Interviewer: The target is a DUF779 domain-containing protein from Betaproteobacteria.

Target sequence: MAIQRVVASDAALNLINDLKLRHGELIFHQSGGCCDGSAPMCFAAGEFMLGDADILLGEIGNVPFYMSKSQYEYWKHTQLIIDAIPGNGGMFSLERPSGLRFITRSRLFTDEELSDL

Starting nanobody: QVQLVESGGGLVQAGDSLRLSCAASGRTSSIRIMGWFRQAPGKERERVASISWRGGVTDYADSVKGRFTISRDNAKRTLYLQMNTLKPEDTAVYYCAALSAGLKEYWGQGTQVTVSS

Co-folded model of the target and the binder:
């Protein structure tokens, strides 16, 4: 089974499904920063226009997940695990009115996983 | 690198209209989304309306749908909020905000809107 660079918890998948019903097609973009200053942001497709510096990291819940090339250099050895917990999402993020927020949990890939990427 | 300056706030009576303006300066080419937010005393700041960089995608809080209209003039680098049929519960400090390509948030200083009954 191929290793994915980004995956989602069941809680995140449920929230994604709710947001699709309300907003239609979605995209994700990982915000800047490395630690607790970095969070996944959820937008309606077309609301946040991508540029040449953005790369597709993968998909969660059939929603494309992007990050910047510079941010990828920070995260490239790490699997992103997108979860949803109670709290306030980013001010521009679609989940904020729901009372839930997306968060990025992470783990380092093993050496074996890195060789298979 | 982005400066935002709001204007157009004031004291009005219920049922009146106001138009807020937000002048953007600096590295405005990096802006992807702009929006209006508001904060009433003792409450959390909330999204009122947002508009994509290309102006084709808007989103509104349920409490203002049909009454408020967000728009922008790219030539003047100005964001507008037309507020019709104002209610006392619309009383708040209104903030202009922008989200850049790197997901950095920029905020104006706010403009007070007070709606008397």
């Amino acid at each position: 089974m191929a290793i994915q660079r980004v995956v989602a918890s069941d809680a995140a998948l449920n929230l994604i499904n709710d947001l699709k019903l309300r907003h239609g097609e979605l995209i994700f973009h990982q915000s800047g920063g490395c630690c607790d200053g970095s969070a996944p942001m959820c937008f309606a497709a077309g609301e946040f226009m991508l540029g040449d510096a953005d790369i597709l990291l993968g998909e969660i819940g059939n929603v494309p997940f992007y990050m910047s090339k510079s941010q990828y250099e920070y995260w490239k050895h790490t699997q992103l695990i997108i979860d949803a917990i109670p709290g306030n999402g980013g001010m521009f993020s679609l989940e904020r009115p729901s009372g839930l927020r997306f968060i990025t949990r992470s783990r380092l890939f093993t050496d074996e996983e890195l060789s298979d990427l | 690198q982005v400066q935002l300056v709001e204007s157009g706030g004031g004291l009005v009576q219920a049922g009146d209209s106001l138009r807020l303006s937000c002048a953007a300066s600096g590295r405005t080419s990096s802006i992807r989304i702009m929006g209006w937010f508001r904060q009433a005393p003792g409450k959390e700041r909330e999204r009122v309306a947002s508009i994509s960089w290309r102006g084709g995608v808007t989103d509104y809080a349920d409490s203002v749908k049909g009454r408020f209209t967000i728009s922008r003039d790219n030539a003047k680098r100005t964001l507008y909020l037309q507020m019709n049929t104002l209610k006392p519960e619309d009383t708040a400090v209104y903030y202009c905000a922008a989200l850049s390509a790197g997901l950095k948030e920029y905020w104006g200083q706010g403009t007070q809107v007070t709606v008397s009954s």

Designer: All structures and binding outcomes here are computational predictions, untested by experiment.

Interviewer: Numbering sequentially along each chain, the first trial puts D59->S in the nanobody's CDR2 and A98->T in CDR3. What happens?

Designer: Predicted binding is essentially unchanged, so the starting design remains the running best. Position 59 trades a faint touch on target H23 for one on E47, and position 98 only grazes target F92 either way.

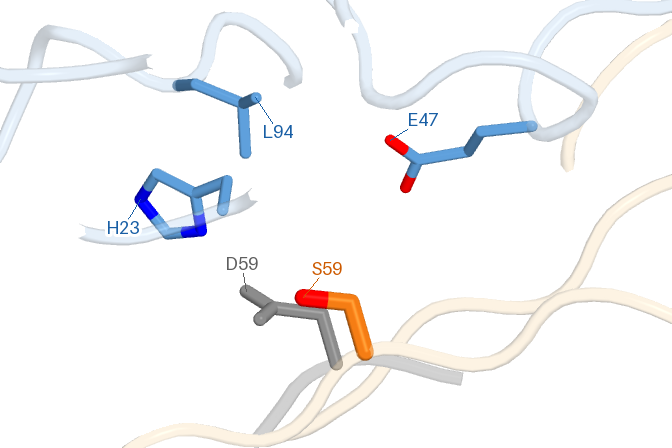
D59->S near target H23, E47 and L94, with the old side chain gray, the new one orange and target residues blue. Here and below, any dashes link polar atoms that lie close in one sampled model; the text goes by what most predictions agree on, which may be fewer bonds.

Interviewer: What about I33->T in CDR1 with V57->T in CDR2?

Designer: The predicted effect is neutral, and neither swap stays. I33 lies against target F43, E47 and F92; threonine keeps F92 and hydrogen-bonds to the E47 backbone. T57 reaches target E47 as well as G46. Elsewhere, binder D62 loses its salt bridge to target R22 and binder E105 leaves F92, so gains and losses may cancel.

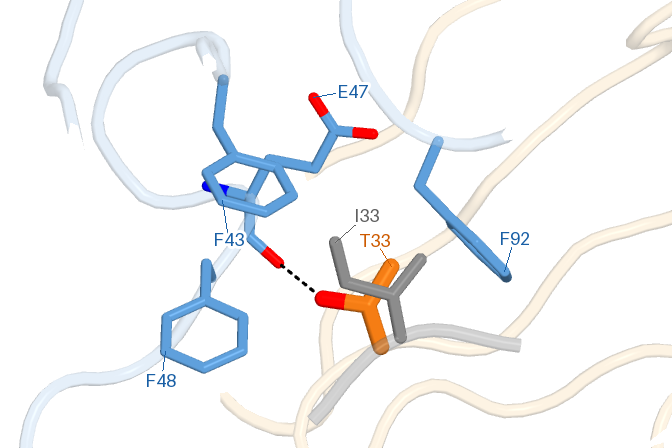
I33->T with target F43, E47, F48 and F92.

Interviewer: And G102->D, in CDR3?

Designer: It outperforms in silico and becomes the running best. Glycine and aspartate both merely brush target G32, so the contacts don't explain the gain. Replacing a flexible glycine might help settle the loop.

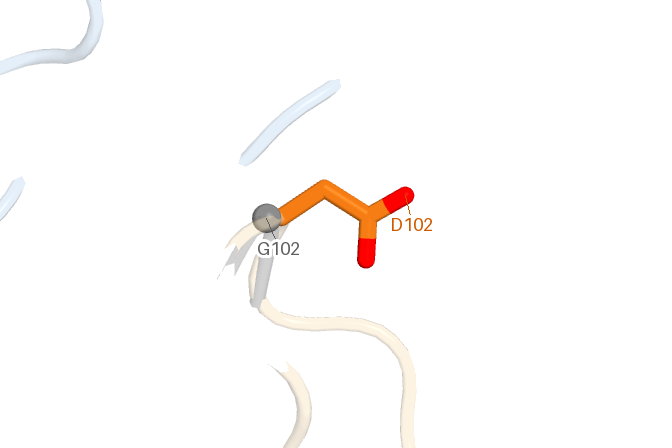
G102->D, with no target residue close enough to be drawn.

Interviewer: How does R32->A in CDR1 fare?

Designer: It is predicted to weaken binding and is dropped. Arginine rests on target F48 and M49 and hydrogen-bonds to the M49 backbone, whereas alanine reaches only F48. Binder R54 also leaves M49, and binder R47 loses a salt bridge to target E47. Arginine's long, polar-tipped side chain probably secures this edge of the site.

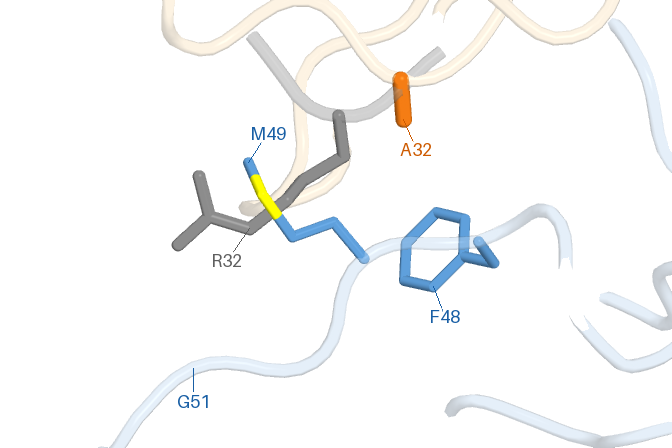
R32->A with target F48, M49 and G51.

Interviewer: What does L103->V do in CDR3?

Designer: It makes a poorer predicted binder, so leucine stays. Leucine contacts target H29, S31, F43 and F48. The shorter valine keeps S31 and F48 and picks up M41, but gives up H29 and F43, which may be the cost.

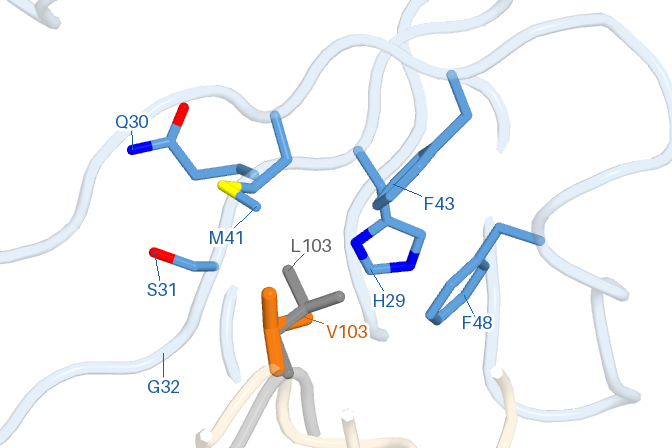
L103->V among target H29, S31, M41, F43 and F48.

Interviewer: Next is V57->Y in CDR2.

Designer: The predicted effect is positive, giving a new running best. Valine sits against target G46 and E47, while tyrosine lies on A44 and E47. Its broad ring plausibly covers this surface better, enough to outweigh a lost hydrogen bond between binder S50 and target E47.

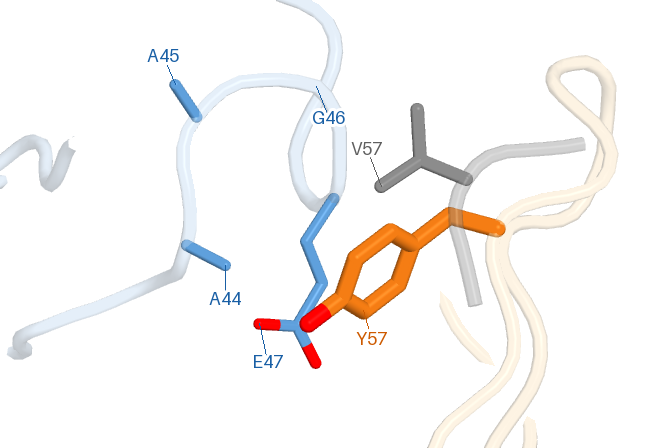
V57->Y beside target A44, A45, G46 and E47.

Interviewer: What comes of L99->W in CDR3?

Designer: It underperforms badly in silico and is discarded. Leucine nestles among target F43, F48 and F92. Tryptophan keeps those and adds M41, but binder L103 comes away from target H29, F43 and F48. Despite new polar contacts elsewhere, the bulky ring seems to crowd out its neighbor.

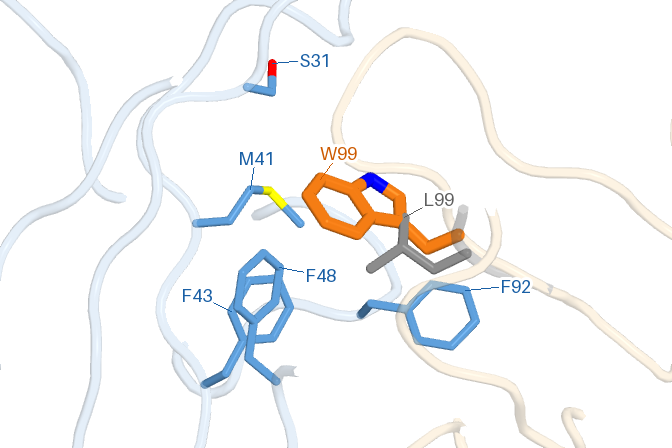
L99->W among target S31, M41, F43, F48 and F92.

Interviewer: Now R32->L together with S52->N in CDR2?

Designer: The pair is predicted to weaken binding and is set aside. Leucine holds target F48 but loses M49 and its backbone hydrogen bond. N52 trades serine's packing on target E47 for a hydrogen bond to the G46 backbone. Binder I33 and L99 also slip off F48. The M49 loss echoes the alanine swap, though either change could contribute.

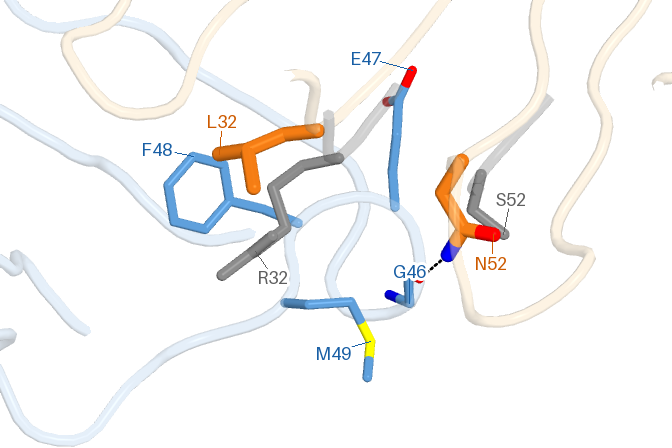
R32->L and S52->N with target G46, E47, F48 and M49.

Interviewer: And S52->G with A97->G in CDR3?

Designer: Predicted binding holds level, and the running best stands. Without side chains, position 52 only skims target E47 and position 97 only skims F92. Binder W53 meets target M49 and binder W107 meets F92, perhaps compensating.

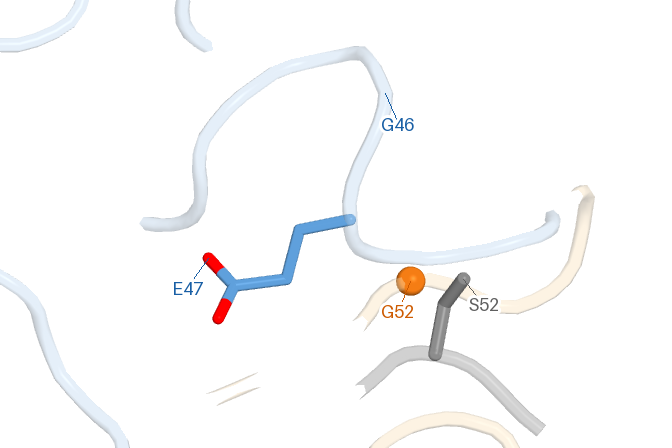
S52->G beside target G46 and E47.

Interviewer: What happens with L103->N?

Designer: This is a better predicted binder and takes over as the running best. Asparagine gives up leucine's packing, hydrogen-bonds to both the side chain and backbone of target H29, and rests on M41. Binder S50 regains its bond to target E47, and binder L99 reaches M41. Engaging H29 may be what counts here: valine loses it, while an amide can bond to it.

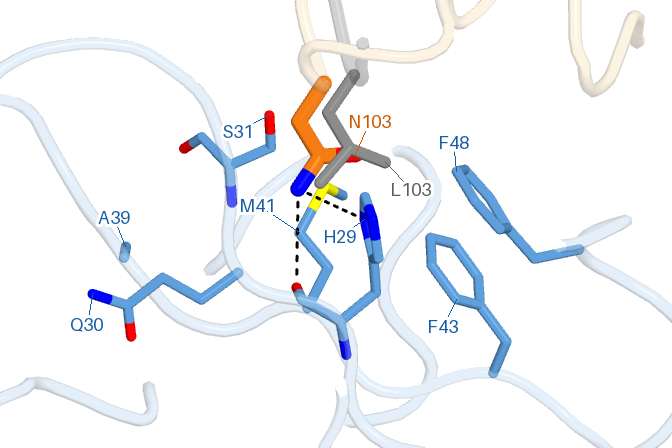
L103->N among target H29, S31, M41, F43 and F48.

Interviewer: How about I33->P with Y57->E?

Designer: The predicted effect is strongly negative, and both are rejected. No reliable binding arrangement emerges, so there are no new contacts to read. Proline could distort CDR1 where isoleucine meets the target's phenylalanines, and glutamate would put negative charge beside target E47. The trial can't separate these possibilities.

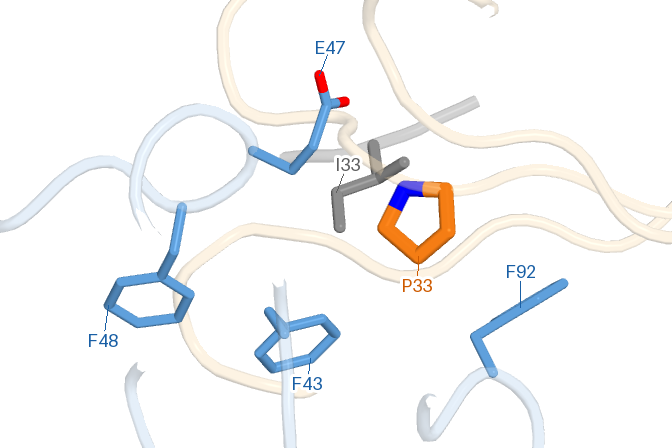
I33->P with target F43, E47, F48 and F92.

Interviewer: Next come D59->Y and, in CDR3, S100->D.

Designer: Together they outperform in silico and join the running best. Position 59 has no stable target contact before or after, and position 100 stays barely within reach of target F48. However, binder R47 now packs against target F92 and hydrogen-bonds to its backbone, and binder D102 bonds to target S31, while the S50 bond disappears. The benefit looks indirect and can't be assigned to either swap.

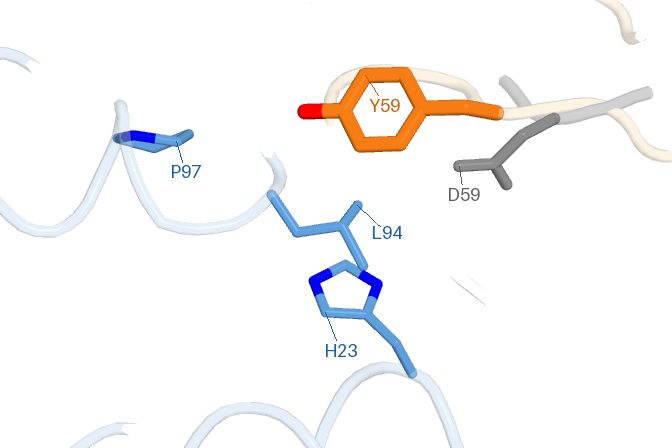
D59->Y near target H23, L94 and P97.

Interviewer: What about A101->S and E105->R, both in CDR3?

Designer: They underperform in silico, so neither is kept. Position 101 remains marginal to the interface, and arginine adds target F92 to glutamate's contact with M91. Binder D102 exchanges its bond to target S31 for a backbone bond with G32. That exchange, or a positive charge beside hydrophobic residues, might hurt, but the contacts give no clear answer.

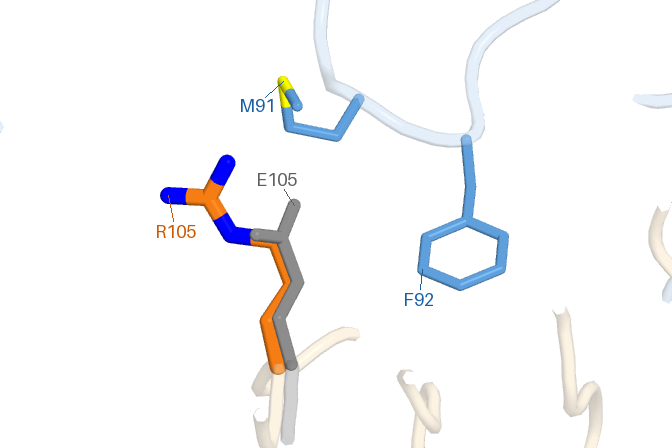
E105->R beside target M91 and F92.

Interviewer: And R32->Y?

Designer: It is a much poorer predicted binder, and arginine stays. Tyrosine touches target F48 but loses M49 and the backbone hydrogen bond, while binder L99 loses F48. A rigid ring apparently can't reproduce arginine's flexible reach.

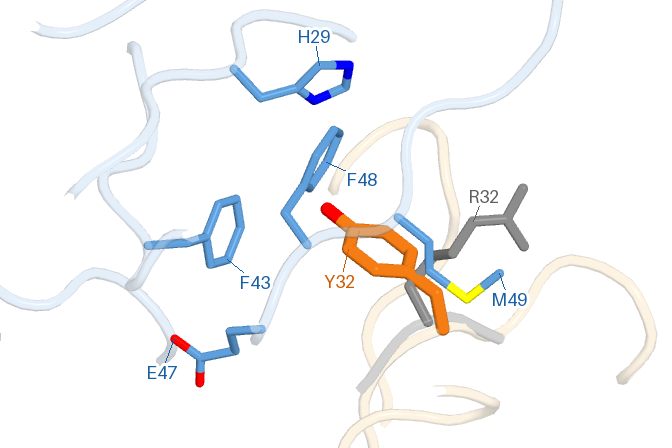
R32->Y with target H29, F43, E47, F48 and M49.

Interviewer: How does R32->L do alongside S52->Y?

Designer: Predicted binding weakens sharply, and the pair is dropped. The model finds no dependable placement for the nanobody. Removing arginine presumably costs the M49 bond again, and tyrosine may be too large for serine's spot against target E47, but their shares are unknown.

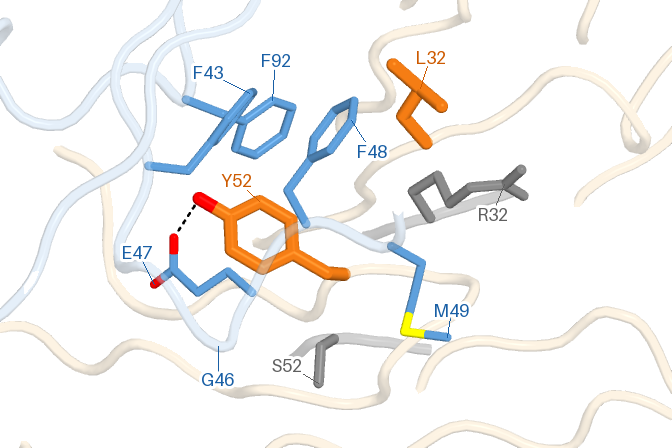
S52->Y and R32->L with target F43, G46, E47, F48, M49 and F92.

Interviewer: What do A101->N and E105->I give?

Designer: They are predicted to strengthen binding, and both enter the running best. N101, like alanine, only brushes target H29, S31 and F48. Isoleucine extends glutamate's M91 contact to target F92. Binder S50 also meets F92, and binder D102 bonds to the target G33 backbone. Arginine reaches the same M91 and F92 in a poorer design, suggesting that a nonpolar side chain suits them, though the accompanying swaps differ.

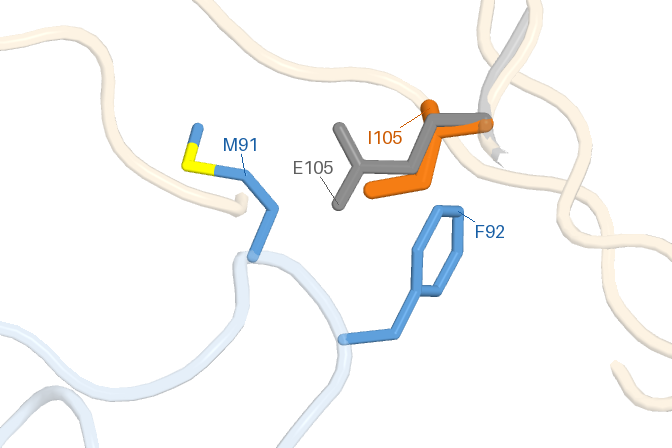
E105->I beside target M91 and F92.

Interviewer: And G35->L, in CDR1?

Designer: The predicted effect is heavily negative, so glycine remains. It lies just within reach of target F92, and with leucine no credible complex forms. A side chain here probably takes space that F92 or the nanobody's own residues need.

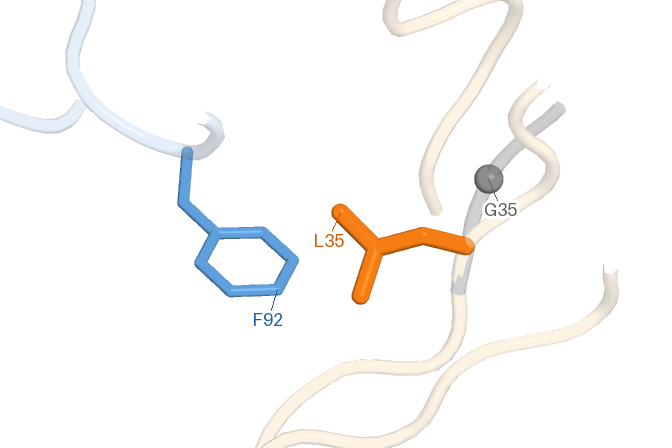
G35->L beside target F92.

Interviewer: What happens with I105->P?

Designer: It falls far below the running best in silico and is discarded. Proline leaves target M91 and F92 and only grazes D36, while binder D102 loses its hydrogen bonds to target G33. Proline's constrained backbone likely reshapes CDR3.

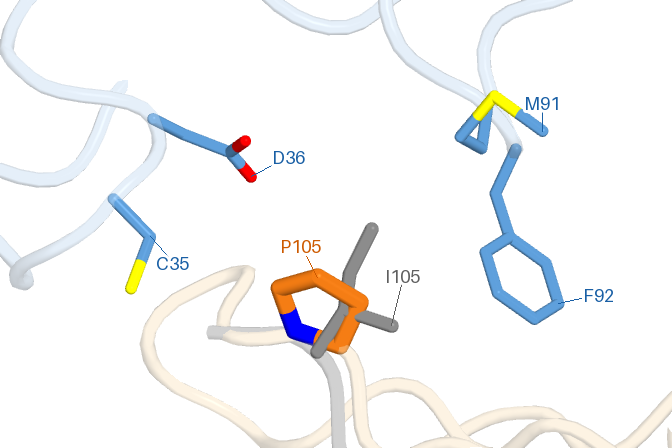
I105->P with target C35, D36, M91 and F92.

Interviewer: Which design is best overall?

Designer: The one carrying V57->Y, D59->Y, S100->D, A101->N, G102->D, L103->N and E105->I. It is a far better predicted binder than the start, with a confidently modelled interface.

Final sequence: QVQLVESGGGLVQAGDSLRLSCAASGRTSSIRIMGWFRQAPGKERERVASISWRGGYTYYADSVKGRFTISRDNAKRTLYLQMNTLKPEDTAVYYCAALDNDNKIYWGQGTQVTVSS

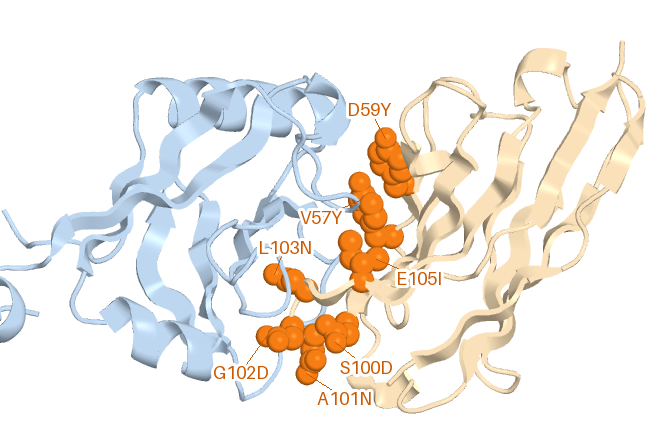
The whole final complex, with the target pale blue, the binder pale orange and side chains that differ from the start as orange spheres.

Interviewer: So what does this target want from a binder?

Designer: The predictions favor a snug hydrophobic cover over target F43, F48, M91 and F92. Binder I33, L99 and I105 supply it, with framework F37 and W107.

Around that center, they favor well-placed polar groups: binder R32 bonding to the target M49 backbone, N103 to target H29, and D102 to target S31, G32 and G33. Binder R47 pairs with target E47 and bonds to the F92 backbone, while an aromatic ring at binder 57 covers target A44 and E47.

They disfavor replacing binder R32, putting valine at 103, adding bulk at 35 or 99, and placing proline at 105. Proline at 33, glutamate at 57 and tyrosine at 52 are also suspect, though each appears only alongside another swap.